The target is a TPR repeat-containing protein from Nostoc.

Target sequence: MIYADKGEVEQAIALYNQSLEITQRIGDVKTKAATLHQLGILYANKGDVDEAIALYNQSLEITERIGNVQGKAATLSQLGILYANKGEVDEAIALFNQSLEIEERIGNVQGKAMTLWWLGHLAEQQGEYTKAISYLQPALEILQRLKSPDAEGVSASLDRIIRNS

Starting binder sequence: SEDDEDRAEIREIIRELRELRKKLKSKGNPRLAKRVQNLLKLLEAIADDDSDKKDAYDRLADALFSDLDAFEEVFAEVIESIPRGRRRRR

The predicted pose of the binder on its target:
């Protein structure tokens, strides 16, 4: 039931925290940054947004220092999602644009599709339907090329926006 | 030694993660099960501290940053918006 689901999330967090302590001693800084990133996702899923942001920022500091552009883009995207869910749209857009620039440069097509979807979603929320379509159409094309089941969700969003515009 | 203590600690965490993954699969929580599996892969690579595994560490760290589950969370809202009547027309 609900208590079992909550208890399992907390157990996963505890195990991630124990692992973080070990990775600080015996892992390299790249594995530490990846662990912090994943722990941030767990706290975000739990609804502890401030802790998730703190963990993402710790991961981002490391990825910036070591030049891990892939990790930086991934963490920027997660921060963008958190700020979007907080209703802080301008901050979310800025974070997504930073991630998109990196994803385009390194050829991360799957990450690019996710970032484009979020930018389209935010544009739709702002009533900017032409802008939303300009983001969602490339996202759909990428997901269709990848044969991703996520293409259906993006197609549904496009259909909705075209009907309502 | 400190290395022996760290390996013992890692193996204990691996054991607990395997039990948690088994529980999550039986309850149908695939997102959390994936988080647990990602940590398992990382710790198993660290526990087998062989110099040939440095490239494996790098690939696993990169995989942990490549998070497809966040994409699925986003799409849950979109799927709920699909009209039910569309299925009857097809």
């Amino acid at each position: 039931m609900i208590y079992a689901d909550k208890g399992e999330v907390e157990q996963a967090i505890a195990l991630y925290n124990q692992s973080l302590e070990i990775t600080q001693r015996i892992g390299d800084v790249k594995t530490k940054a990846a662990t912090l990133h994943q722990l941030g996702i767990l706290y975000a899923n739990k609804g502890d947004v401030d802790e998730a942001i703190a963990l993402y920022n710790q991961s981002l500091e490391i990825t910036e220092r070591i030049g891990n552009v892939q990790g930086k883009a991934a963490t920027l995207s997660q921060l963008g999602i958190l700020y979007a869910n907080k209703g802080e749209v301008d901050e979310a857009i800025a974070l997504f644009n930073q991630s998109l620039e990196i994803e385009e440069r390194i050829g991360n097509v799957q990450g690019k599709a996710m970032t484009l979807w979020w930018l389209g979603h935010l544009a739709e929320q702002q009533g900017e339907y032409t802008k939303a379509i300009s983001y969602l159409q490339p996202a759909l094309e990428i997901l269709q090329r990848l044969k991703s089941p996520d293409a259906e969700g993006v197609s549904a969003s496009l259909d909705r926006i075209i009907r309502n515009s | 030694s400190e290395d022996d203590e760290d390996r013992a600690e890692i193996r204990e965490i691996i054991r607990e993660l395997r039990e948690l993954r088994k529980k999550l699969k039986s309850k149908g929580n695939p997102r959390l099960a994936k988080r647990v599996q990602n940590l398992l892969k990382l710790l198993e690579a660290i526990a087998d501290d062989d110099s040939d595994k440095k490239d494996a560490y790098d690939r696993l760290a990169d995989a942990l940053f490549s998070d497809l589950d966040a994409f699925e969370e986003v799409f849950a809202e979109v799927i709920e918006s699909i009209p039910r009547g569309r299925r009857r027309r097809r």

Every structure and outcome here is computed, with each verdict resting on a modelled interface and none on an experiment.

The first mutant carries the binder swaps F71Y and R86H and is predicted to be neutral relative to its parent, the starting design. In helix 4, F71 packs against target M114, L143 and D150, whereas Y71 lies against target I81. Loop position 86 makes no lasting target contact as either residue. The original packing of F71 appears dispensable, and the parent is retained.

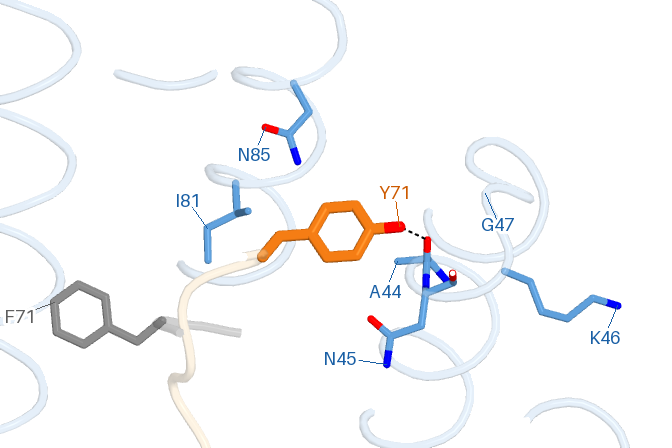
F71Y near target I81 and N85, with the parent overlaid on the mutant's pose; in the close-ups, old side chains are gray, new ones orange and target residues blue. The close-ups each come from a single predicted structure, whose polar contacts are dashed; the description keeps to bonds found in a majority of the models.

S81Y is also predicted to be neutral. The binder's loop serine has no steady partner, and the tyrosine only grazes target H121 and R160, probably burying too little of its ring to matter.

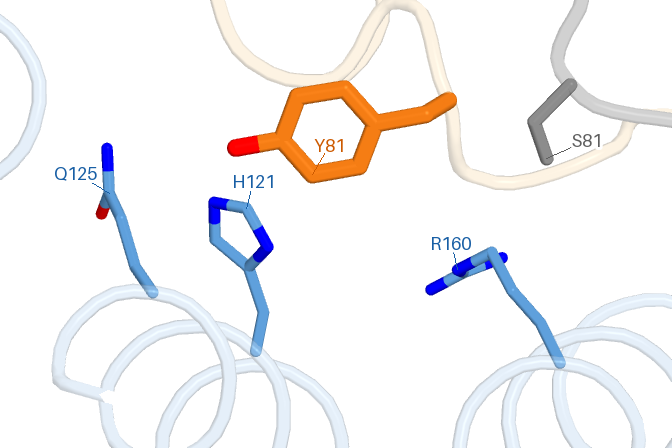
S81Y with target H121, Q125 and R160.

For D67L, the predicted effect is strongly deleterious. D67, in the loop between binder helices 3 and 4, merely brushes target Q38 and Q78, yet the mutant cannot be placed on the target with confidence. Such faint contacts do not explain the loss, though the aspartate might help shape the loop.

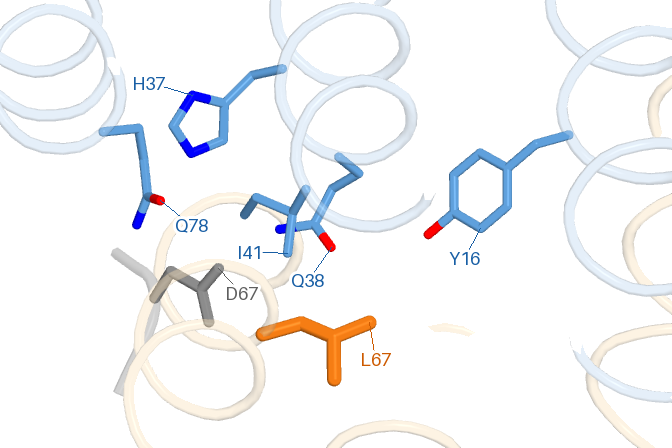
D67L, overlaid on the parent's pose, with target H37, Q38, I41 and Q78.

L20R is predicted to be strongly deleterious. In binder helix 1, L20 rests on target E8, Q11 and A12. The arginine touches and hydrogen-bonds to Q11 alone, and binder K27 stops packing against target E8. The new bond apparently cannot make up for the loss of a compact, nonpolar fit.

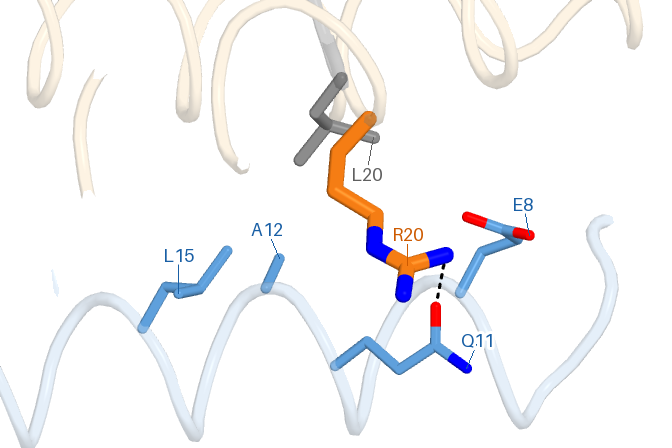
L20R with target E8, Q11, A12 and L15.

Pairing E16T with L17I gives a deleterious prediction. Both helix 1 positions touch target L15 before and after the swaps, and binder Y57 gains a contact with target D28, so no lost partner accounts for the result. Threonine and isoleucine branch close to the backbone and suit helices less well than the residues they replace, but neither swap is isolated.

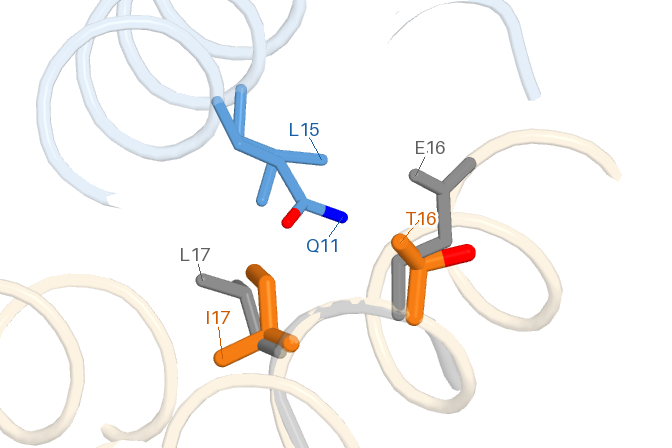
E16T and L17I with target Q11 and L15.

The F65Y and F71W mutant is predicted to be neutral. F65, in binder helix 3, sits among target A33, A34, H37, T63, G71 and A74. Tyrosine gives up A33 and T63, keeps the rest and hydrogen-bonds to the A34 backbone. W71 retains only target M114, and binder D58 is no longer close to the like charge of target D28. The site around position 65 seems to accept either ring, although gains and losses could be cancelling.

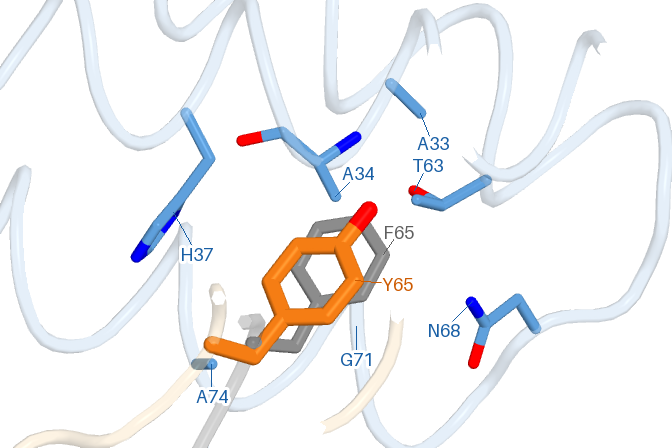
F65Y with target A33, A34, H37, T63, G71 and A74.

Together, E16N and L39I are predicted to be deleterious. Binder N16 still touches target L15, and I39, in helix 2, keeps the leucine's contacts with target Y16 and S19. The unchanged partners leave the result unexplained. Asparagine's low helix propensity or isoleucine's different shape could contribute.

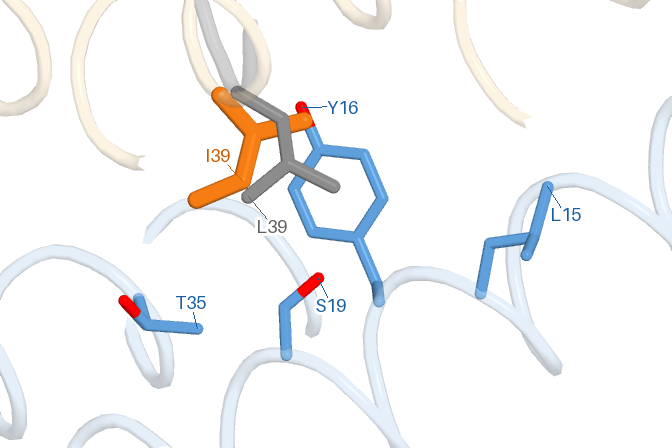
L39I with target L15, Y16, S19 and T35.

The predicted effect of L32F with F75L is strongly deleterious. In binder helix 2, L32 contacts target E8 and V9, while the bulkier F32 reaches V9, A12 and L42. In helix 4, F75 lies against target W117, D150, G153 and V154, while L75 meets W117 and W118. Binder Y57 also picks up target D28. With packing rearranged at both sites, this mutant cannot show which swap is responsible.

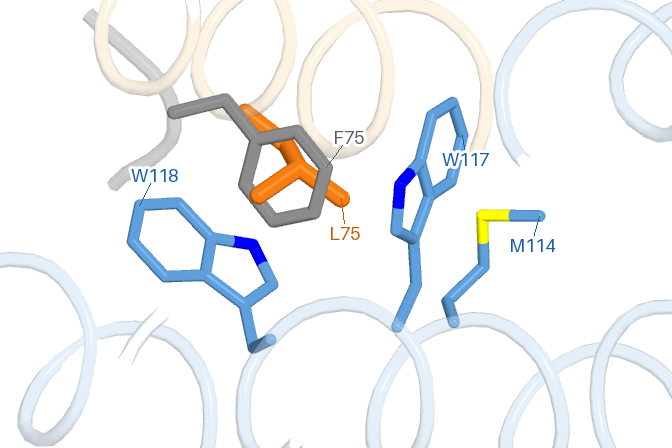
F75L with target M114, W117 and W118, the parent overlaid on the mutant's pose.

Combining E16R and F65R is predicted to be strongly deleterious. No reliable binding mode emerges, so nothing can be said of what replaces the contacts of binder E16 with target L15 or of binder F65 with the site around target A34. A long, charged side chain is plausibly a poor substitute for a ring among alanines and glycine, but the charge reversal at position 16 may also count.

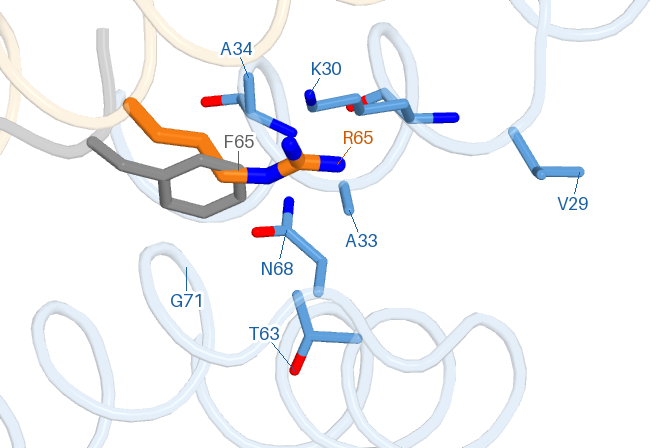
F65R, overlaid on the parent's pose, with target K30, A33, A34, T63 and G71.

L39R with E73D is likewise predicted to be strongly deleterious. Binder L39 packs on target Y16 and S19; the arginine packs on Y16 and T35 and hydrogen-bonds to S19, T23 and T35. Position 73, in helix 4, stays clear of the target in both forms. The cost of burying a large charged group may outweigh the new bonds, although a contribution from E73D is not excluded.

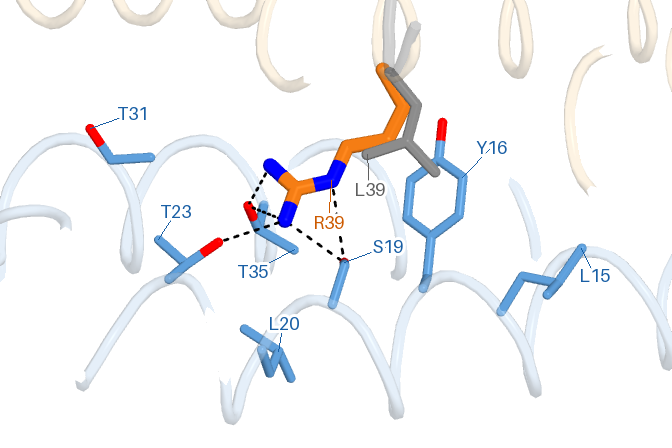
L39R with target Y16, S19, T23 and T35.

F71M is neutral in the prediction. The binder's methionine keeps target M114 and D150 and exchanges L143 for W117. Together with the tyrosine and tryptophan mutants, this suggests that position 71 needs no precise fit.

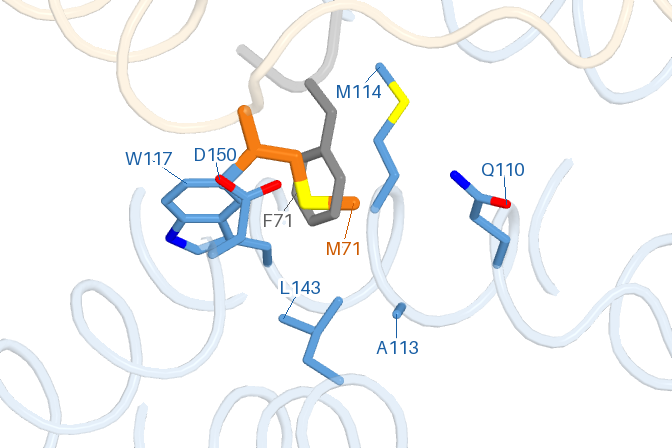
F71M with target M114, W117, L143 and D150.

L39Q is predicted to be beneficial and becomes the new parent. The binder's glutamine keeps the leucine's packing on target Y16, gives up that on S19 and hydrogen-bonds to T35. In helix 1, binder D6 gains contact with target I22, and binder L17 with target Y16. An uncharged amide seems well suited here: it supplies a polar partner that leucine and isoleucine cannot, without the bulk and charge of arginine.

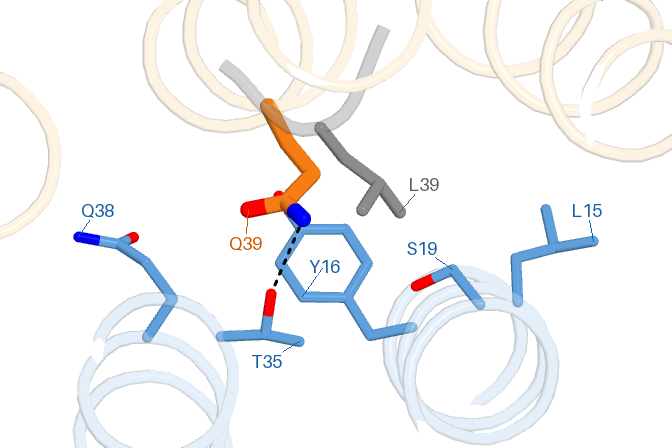
L39Q with target Y16, S19 and T35.

On the L39Q parent, F75I is predicted to be neutral. The binder's phenylalanine contacts target W117, D150 and G153, and the isoleucine contacts W117 and W118. Binder S66 gains a hydrogen bond to target Q70, while binder V78 leaves W117. These partners for position 75 match those of the earlier leucine, hinting that L32F was the costlier swap in that pair.

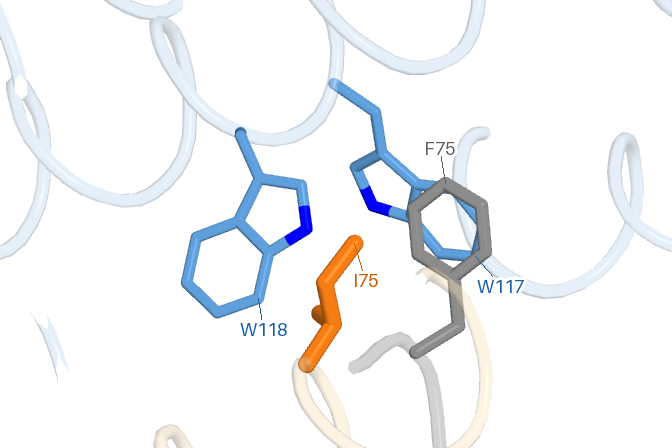
F75I with target W117 and W118, the parent overlaid on the mutant's pose.

The prediction for L68R is neutral. In binder helix 4, L68 touches target Q110, whereas the arginine finds no stable partner. Binder D6 also loses target I22, and binder I13 loses target L15 and S19. The Q110 contact seems to add little; why the helix 1 losses are tolerated is unclear.

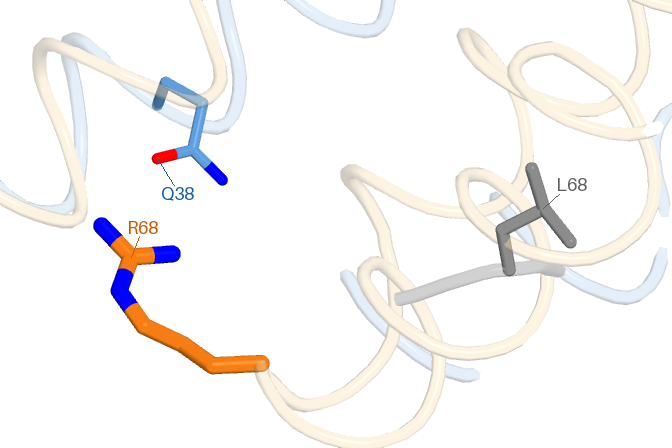
L68R with target Q38, the parent overlaid on the mutant's pose.

F75S is predicted to be neutral as well. Of the phenylalanine's target partners, W117, D150 and G153, serine retains only W117. Binder R35 stops packing on target L42, and binder K54 loses a salt bridge to target D28. That a small polar residue can stand in for the ring suggests this part of helix 4 contributes little.

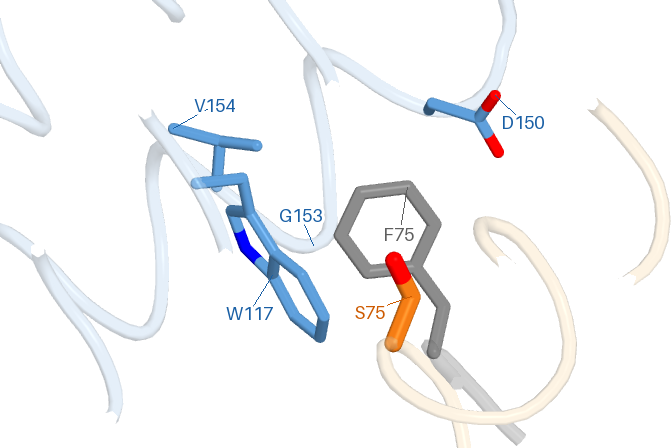
F75S with target W117, D150, G153 and V154.

The I10L and L64M mutant is predicted to be beneficial, and both swaps join L39Q in the parent. In binder helix 1, L10 packs on target I22 as the isoleucine did. In helix 3, M64 preserves the leucine's packing on target A34 and Q38 and its backbone hydrogen bond to Q38. The binder shifts on the target, and its D62 gains a hydrogen bond to target N68, while its D6, L32 and R35 lose contact with target I22, E8 and I41, respectively. Leucine's helix preference or methionine's flexibility may let the same surfaces settle together better, but the credit cannot be divided.

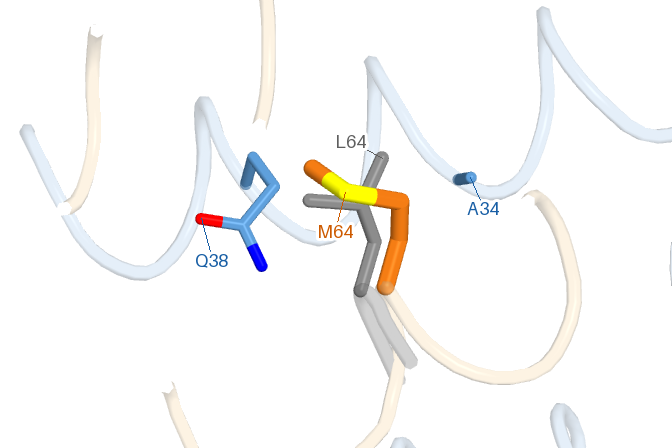
L64M with target A34 and Q38.

Against this parent, L32F with I46Q is predicted to be deleterious. Binder L32 touches only target V9, and F32 adds E8, A12 and L42. Also in helix 2, I46 packs on target T31, whereas Q46 instead hydrogen-bonds to T23 and D28. As the pose moves, binder Q39 bonds to target S19, binder L68 and A70 meet target Q110 and I41, and binder D6 leaves target I26. The added contacts do not explain the decline. The ring may be too bulky, or the amide may poorly replace nonpolar packing.

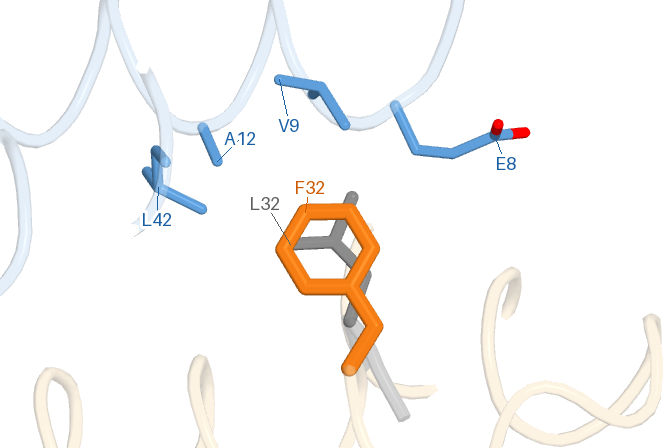
L32F with target E8, V9, A12 and L42.

R35A with I46Q also gives a deleterious prediction. In binder helix 2, R35 hydrogen-bonds to target Q38, while A35 offers only a backbone bond to target Y16. Q46 again bonds to target T23 and D28, this time also packing on T23, I26 and T31. The pose shifts: binder D6, L32 and V78 gain target I22, E8 and N85, respectively, and the bond from binder D62 to target N68 disappears. Both I46Q mutants fall behind, which casts suspicion on that swap, but losing the arginine's bond could matter too.

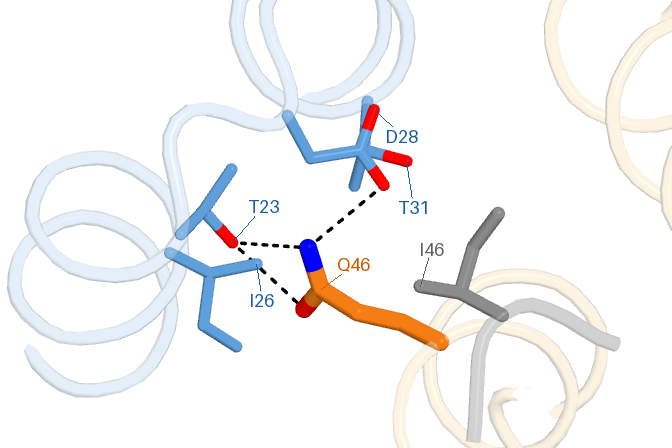
I46Q with target T23, I26, D28 and T31.

The best design overall carries I10L, L39Q and L64M. Its interface is confidently modelled and predicted to be far better than that of the starting binder.

Final binder sequence: SEDDEDRAELREIIRELRELRKKLKSKGNPRLAKRVQNQLKLLEAIADDDSDKKDAYDRLADAMFSDLDAFEEVFAEVIESIPRGRRRRR

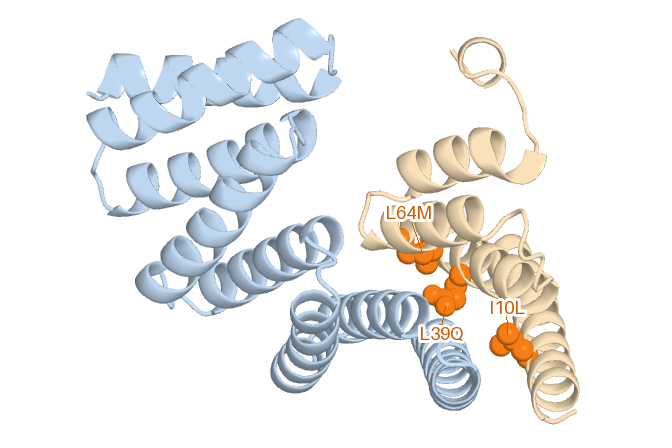
The final complex, with the target in pale blue, the binder in pale orange and the side chains that differ from the start as orange spheres.

For this target, the predictions favor an interface built on binder helices 1 to 3. Helix 1 presents nonpolar side chains at L10, I13, L17 and L20 along the target surface from E8 to I22. Salt bridges flank this strip, from binder D6 and E9 to target R25 and from binder K23 and K27 to target E8. In helix 2, the clearest preference is for an uncharged hydrogen-bonding side chain, glutamine, at position 39, facing target Y16 and T35. Leucine at 32, arginine at 35 and isoleucine at 46 are best retained, although they were changed only in pairs. In helix 3, the favored arrangement has methionine at 64 (introduced with I10L) against target A34 and Q38, an aromatic ring at 65 beside target A34, H37 and G71, and D62 engaging target K30 and N68.

The predictions disfavor arginine at binder position 20 and leucine in place of D67. With less certainty, because the swaps were paired, they disfavor arginine at 39 or 65, isoleucine at 17 or 39, phenylalanine at 32, glutamine at 46 and the replacements tried for E16. Binder positions 68, 71, 75 and 81 accept substitutions without predicted gain, and helix 4 makes no steady target contact in the final model. Extra contacts or hydrogen bonds alone do not ensure a better prediction; the size and charge of the side chain making them appear to matter as much.